User: The target is a bacterial plasmid stabilization system protein.

Target sequence: MYQVIVLPKALKDLSNLDKSIAKRVTDKLMWLSDKIETINPLALKSNLSGFYKLKIGGYRALYDIDHIKKIIYVHKIGHRKEIYKY

Starting nanobody, numbered sequentially along the chain: QVQLQESGGGLVQAGGSLKLSCTASGLTFGILHMGWFRQIARKKREFVASIYTNGGLTNYLDSVKGRFIISRDDAKNTLYLQMNSLKPEDTAVYYCAAAVYTKYGGEEVARLYWGQGTQVTVSS

Model: All structures and outcomes here are computed predictions, not measurements, and real binding may differ.

User: What happens with Ser50 to Tyr and Tyr101 to Gln in the binder?

Model: Predicted affinity is much lower. In the starting design, Ser50 in CDR2 hydrogen bonds to the target's Asp27, and Tyr101 in CDR3 rests against the target's Leu11. The candidate has no reliable binding position. A ring at 50 may crowd the interface, or glutamine may cover the leucine poorly, but the effects cannot be separated. The starting design remains the template, the best so far and the base for further substitutions.

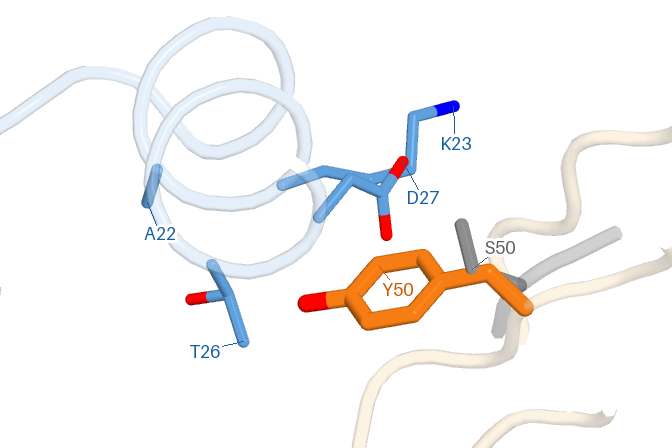
Binder Ser50 to Tyr near target Lys23, Thr26 and Asp27, with the old side chain gray, the new one orange and target residues blue. Throughout, dashed lines are the polar contacts of just the one model drawn; the description keeps to bonds found in a majority of the models.

User: What about Tyr52 to Phe with Arg111 to Lys?

Model: Predicted binding is essentially unchanged. Without the hydroxyl, the CDR2 ring at 52 still lies against target Ala22 and Lys23, though no longer Lys19. In CDR3, lysine meets target Ile5 as arginine does. Both substitutions seem conservative enough to preserve the packing, and neither is carried forward.

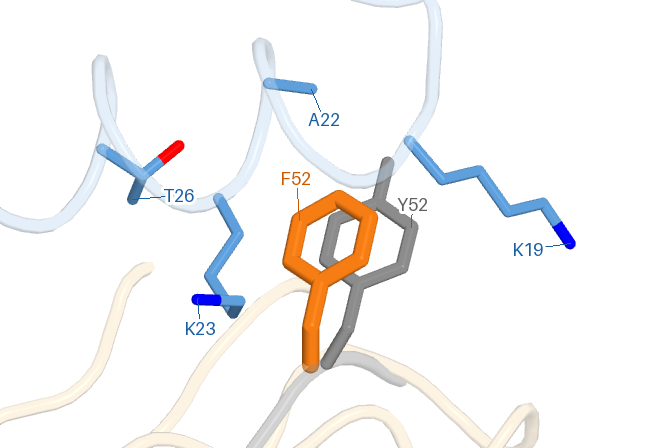
Binder Tyr52 to Phe beside target Lys19, Ala22, Lys23 and Thr26.

User: And Ser50 to Pro on its own?

Model: This substitution is expected to reduce affinity. Proline has no hydroxyl to offer target Asp27 and makes no lasting contact. Nearby, binder Leu57 leaves target Lys19, while target Lys23 loses its hydrogen bond to the binder's Thr58 backbone and its contact with Asn59. Proline may therefore disturb this whole stretch of the binder. The template keeps Ser50.

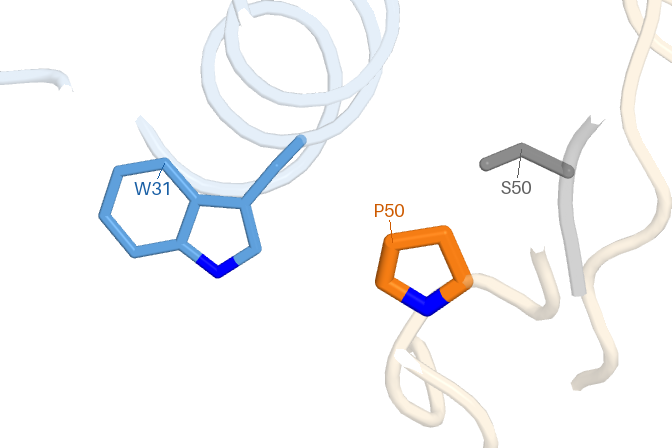
Binder Ser50 to Pro with target Trp31, the old binder overlaid on the new pose.

User: How does a candidate with Leu32 to Gly and Leu112 to Gly fare?

Model: By the model, it is far less likely to bind, and the template stands. Leu32 in CDR1 only grazes target Leu14. Leu112 in CDR3 does much more, pairing its backbone with target Val4 and setting its side chain among Val4, Leu29 and Met30. The candidate cannot be placed with confidence. Glycine at 112 would vacate that hydrophobic patch and loosen the backbone, making it the likelier cause, though it is not isolated.

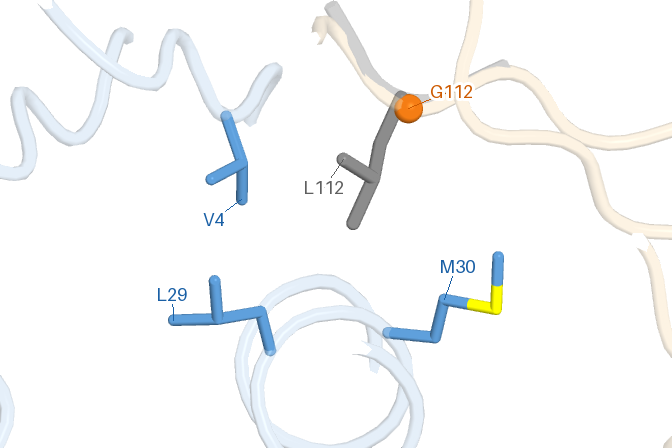
Binder Leu112 to Gly near target Val4, Leu29 and Met30, overlaid on the template's pose.

User: What follows from Asn54 to Trp, Val109 to Trp and Arg111 to Trp?

Model: Predicted binding is greatly reduced. In the template, Asn54 brushes target Lys19, Val109 fits along target Ile5 through Pro8, and Arg111 lies on that same Ile5. With three tryptophans, no dependable complex emerges. Bulky rings at 109 and 111 might obstruct the neighbouring backbone pairing, but any of the three could contribute. None is retained.

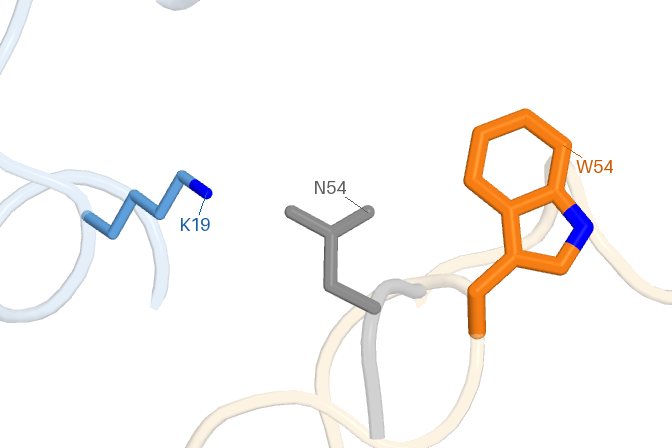
Binder Asn54 to Trp near target Lys19, overlaid on the template's pose.

User: Take Ser50 to Asn, Glu107 to Met and Arg111 to Gln. What is predicted?

Model: Together they are expected to reduce affinity sharply, so the template stays. The original residues contact target Asp27, Pro8 and Ile5 respectively, and the candidate's placement is too uncertain to assign new contacts. Asparagine can hydrogen bond but may not fit where the smaller serine does. The two CDR3 substitutions could also be responsible.

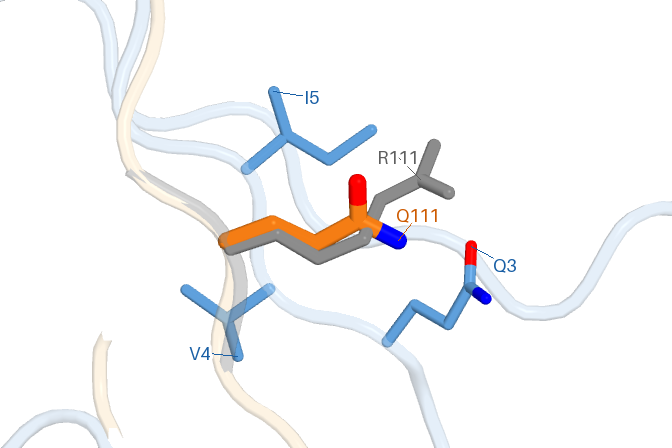
Binder Arg111 to Gln beside target Gln3, Val4 and Ile5.

User: What about His33 to Asn, Tyr52 to Phe and Val100 to Ile?

Model: Predicted affinity is higher. His33 in CDR1 leans on target Lys23, Thr26 and Met30 and hydrogen bonds to Asp27. Asparagine gives up the Lys23 contact, keeps the rest and adds a hydrogen bond to Thr26. Binder Phe52 covers target Lys19, Ala22 and Lys23 as tyrosine does, and neither residue at 100 holds a stable contact.

Elsewhere, binder Ser50 gains a hydrogen bond to target Lys23, Arg45 gains a backbone hydrogen bond with target Lys35, and Leu32 reaches target Thr26. Binder Phe47 parts from target Asp27, and Thr58 and Asn59 from target Lys23. A compact amide suiting the polar face of this helix is a plausible explanation, though unproven. This candidate becomes the template, with all three substitutions.

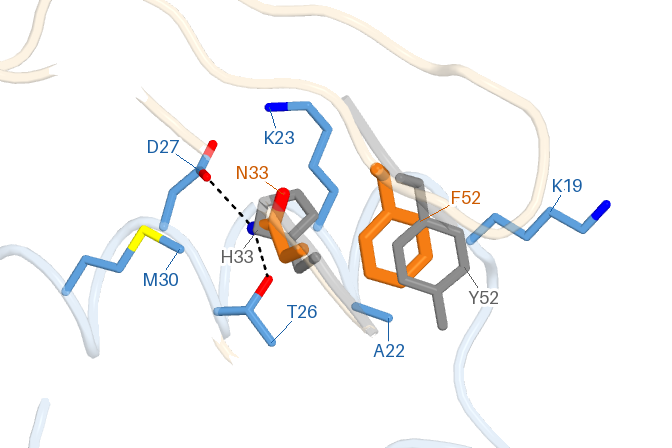
Binder His33 to Asn and Tyr52 to Phe with target Lys19, Ala22, Lys23, Thr26, Asp27 and Met30.

User: How do Ser50 to Tyr and Asn54 to Gln compare with that template?

Model: The model finds this candidate much less likely to bind. The template's Ser50 now hydrogen bonds to both target Lys23 and Asp27, while its Asn54 rests on target Lys19. No trustworthy arrangement appears for the candidate. Tyrosine at 50 again accompanies a large loss, which suggests limited room there, although it again has a companion substitution. Neither is kept.

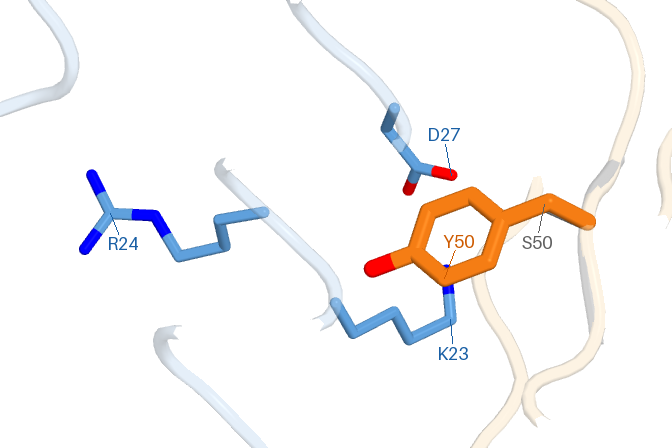
Binder Ser50 to Tyr near target Lys23, Arg24 and Asp27, overlaid on the template's pose.

User: And Phe52 to Pro with Leu112 to Gly?

Model: Predicted binding is severely reduced, with no convincing docked position. Proline removes the ring covering target Lys19, Ala22 and Lys23, and glycine removes the side chain lying on target Val4, Leu29 and Met30. Losing packing in both areas probably explains the result, though each one's share is unknown. The template holds.

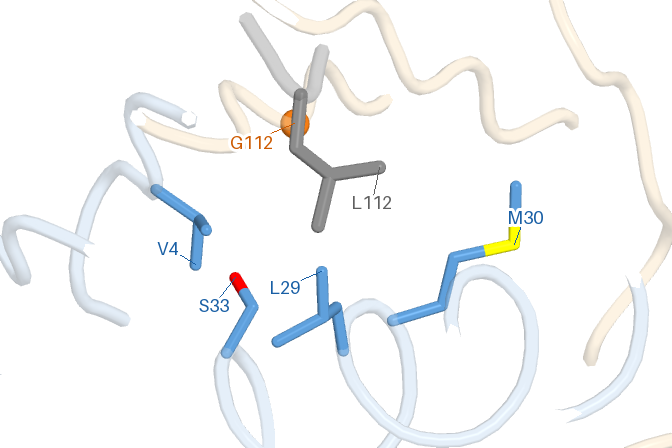
Binder Leu112 to Gly near target Val4, Leu29, Met30 and Ser33, overlaid on the template's pose.

User: What do Asn54 to Glu and Tyr104 to Arg do?

Model: They are expected to enhance affinity. The contacts do not explain why: position 54 loses its contact with target Lys19, and Arg104 keeps target Ile5 but gives up tyrosine's packing and hydrogen bond with target Tyr73. Binder Val109 also slips off target Val6. Longer-range attraction between glutamate and the target's lysines is one possibility. Both substitutions enter the template.

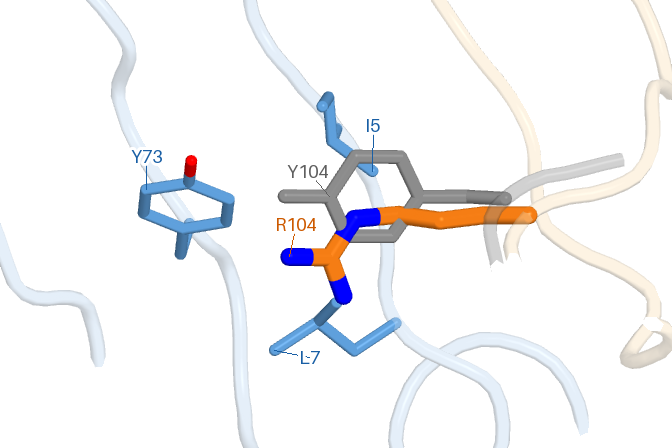
Binder Tyr104 to Arg beside target Ile5, Leu7 and Tyr73.

User: What about Ala110 to Leu?

Model: Predicted binding is improved, and here a single substitution earns the credit. Like alanine, this CDR3 leucine touches target Val6 and forms a backbone-to-backbone hydrogen bond with it. It gains no new partner, and binder Leu32 loses its packing against target Thr26. The larger nonpolar side chain may simply fill the space beside the valine more completely. Leu110 joins the template.

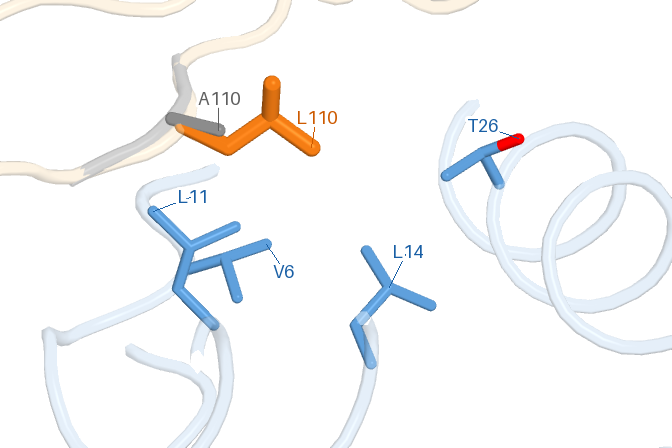
Binder Ala110 to Leu with target Val6, Leu11, Leu14 and Thr26.

User: How about Leu32 to Asn with Glu54 to Gly?

Model: Predicted affinity is about the same. Binder Leu32 only skims target Leu14 and Thr26, and asparagine skims just the latter. Neither glutamate nor glycine at 54 engages the target consistently, and binder Leu57 loses target Ser20. Both substituted positions look peripheral, which weakens the idea that the charge at 54 matters. The template is left as it is.

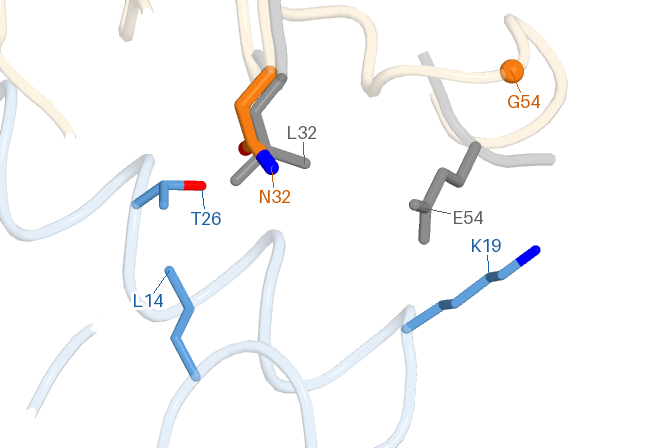
Binder Leu32 to Asn and Glu54 to Gly near target Leu14, Lys19 and Thr26.

User: What is the effect of Leu57 to Arg and Thr58 to Val?

Model: Predicted affinity is lower. Leu57 in CDR2 lies across target Lys19, Ser20 and Lys23, whereas arginine retains only the last two. Threonine and valine at 58 both make only glancing contact with target Lys23. Lost packing and a positive charge among lysines point toward position 57, though valine cannot be excluded. Neither is adopted.

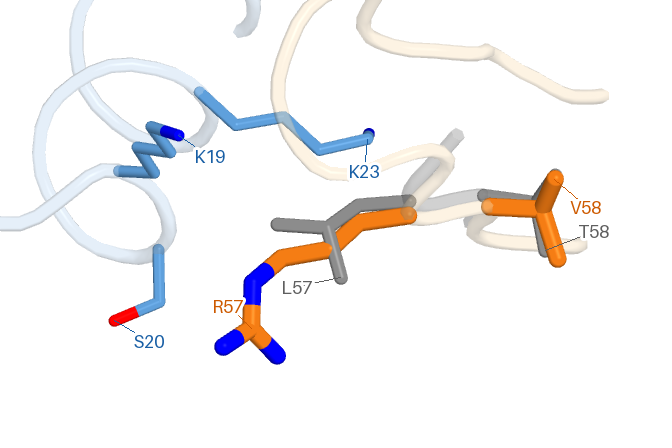
Binder Leu57 to Arg and Thr58 to Val beside target Lys19, Ser20 and Lys23.

User: And Met34 to Tyr?

Model: The candidate is about as likely to bind as the template, by the model. Either residue at this CDR1 position hardly reaches target Met30, which may explain the tolerance. Binder Glu54 gains a salt bridge with target Lys19 while Val109 loses target Leu7, without evident net benefit. Met34 stays.

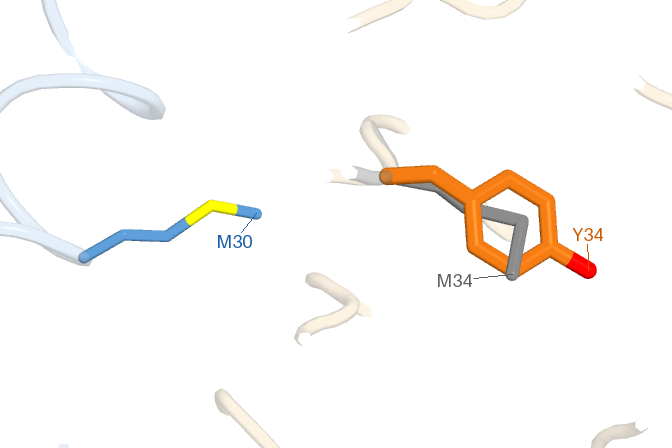
Binder Met34 to Tyr near target Met30.

User: What does Asn33 to Leu do?

Model: It is expected to reduce affinity greatly. Leucine sits against target Lys23, Thr26 and Met30 but cannot make asparagine's hydrogen bonds to Thr26 and Asp27. Binder Arg104 picks up target Leu7, and Trp114 loses target Asp34. Since leucine and asparagine are similar in size, the position appears to need hydrogen bonding, which the original histidine also supplies. The template keeps Asn33.

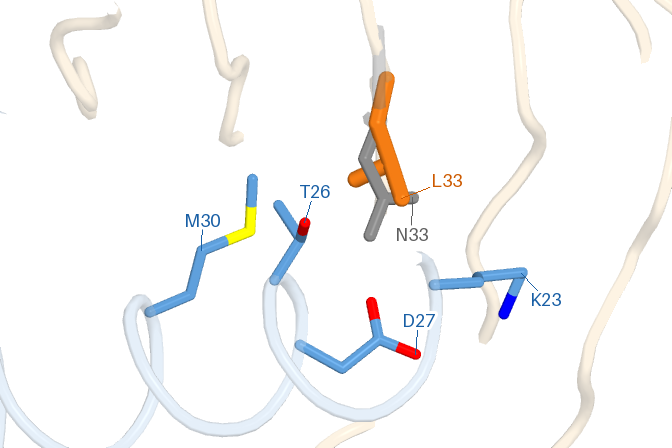
Binder Asn33 to Leu with target Lys23, Thr26, Asp27 and Met30.

User: How does Thr58 to Arg fare?

Model: Predicted binding is practically unchanged. Arginine, like threonine, only brushes target Lys23, so its charge can probably stay clear in the solvent. The template retains Thr58.

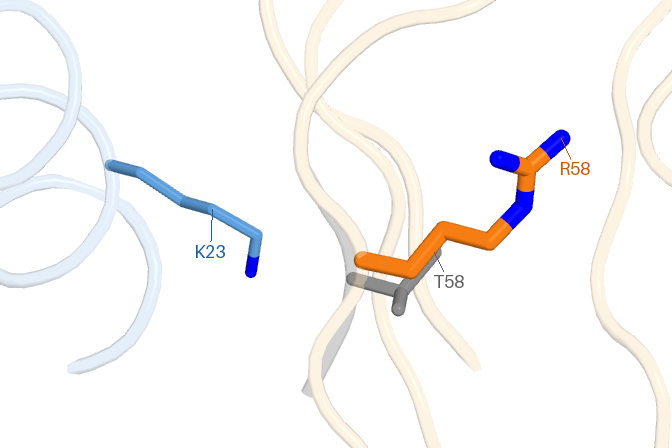
Binder Thr58 to Arg near target Lys23.

User: What about Glu54 to Gly, Thr102 to Glu and Glu108 to Leu?

Model: Little change in affinity is expected. Positions 54 and 102 have no persistent target contact before or after, and leucine at 108 meets target Leu11 as glutamate does, suggesting that this contact needs no charge. Binder Asn33 adds a hydrogen bond to the backbone of target Lys23, while Leu57 loses target Ser20. None of the three is carried forward.

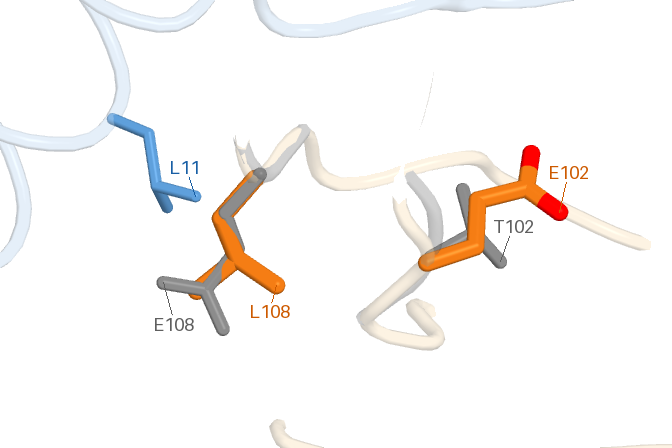
Binder Glu108 to Leu and Thr102 to Glu with target Leu11.

User: And Asn33 to Asp with Ser50 to His?

Model: Predicted affinity is far lower. Binder Asp33 still hydrogen bonds to target Thr26, but loses target Met30 and replaces the bond to target Asp27 with a close approach of two negative charges. Binder His50 presses against target Lys23 and Asp27, hydrogen bonding only to the latter, and Arg104 gains target Leu7. Repulsion is a likely cause, and histidine's bulk may add to it. The template stands.

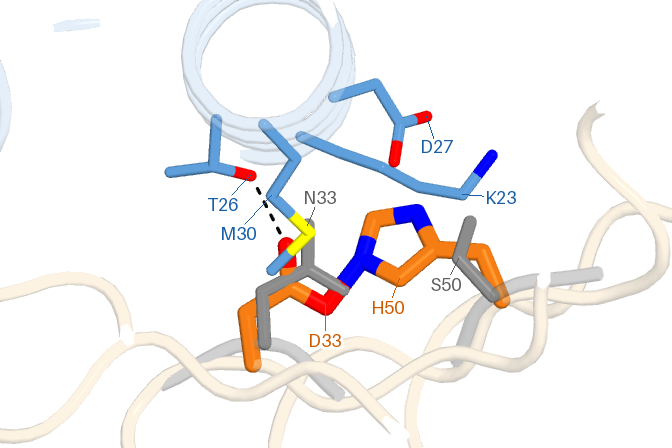
Binder Asn33 to Asp and Ser50 to His with target Lys23, Thr26, Asp27 and Met30.

User: Which design is best overall?

Model: It is the template carrying His33 to Asn, Tyr52 to Phe, Asn54 to Glu, Val100 to Ile, Tyr104 to Arg and Ala110 to Leu. Its predicted affinity is much higher than the starting design's, and its interface is modelled with confidence.

Its sequence: QVQLQESGGGLVQAGGSLKLSCTASGLTFGILNMGWFRQIARKKREFVASIFTEGGLTNYLDSVKGRFIISRDDAKNTLYLQMNSLKPEDTAVYYCAAAIYTKRGGEEVLRLYWGQGTQVTVSS

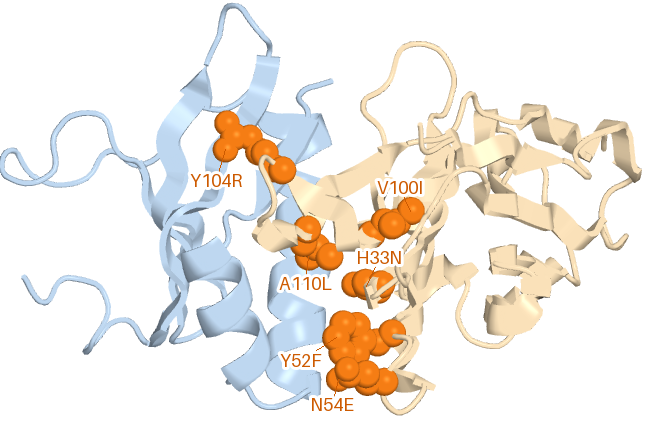
The whole final complex, with the target pale blue, the binder pale orange and side chains that differ from the start as orange spheres.

User: What does this target want from a binder?

Model: The predictions favor compact, neutral hydrogen bonding residues facing target Lys23, Thr26 and Asp27, namely asparagine at binder position 33 and serine at 50. Beside them, an aromatic ring at 52 and leucine at 57 cover the target helix around Lys19 and Lys23.

In CDR3, they favor leucines at 110 and 112, which combine hydrophobic packing with backbone pairing to target Val6 and Val4, while binder Val109 and Arg111 lie along target Ile5. The binder's framework residues Phe37, Arg45 and Trp114 complete the interface around target Met30, Ser33 and Asp34, though no candidate tests them. Binder positions 32, 34, 54, 58, 102 and 108 each tolerate at least one substitution.

The clearest things to avoid in the binder are leucine at 33 and proline at 50. Candidates with combined substitutions also argue, less directly, against a negative charge at 33, larger side chains at 50, proline at 52, arginine at 57, tryptophans at 109 and 111, and glycine at 112.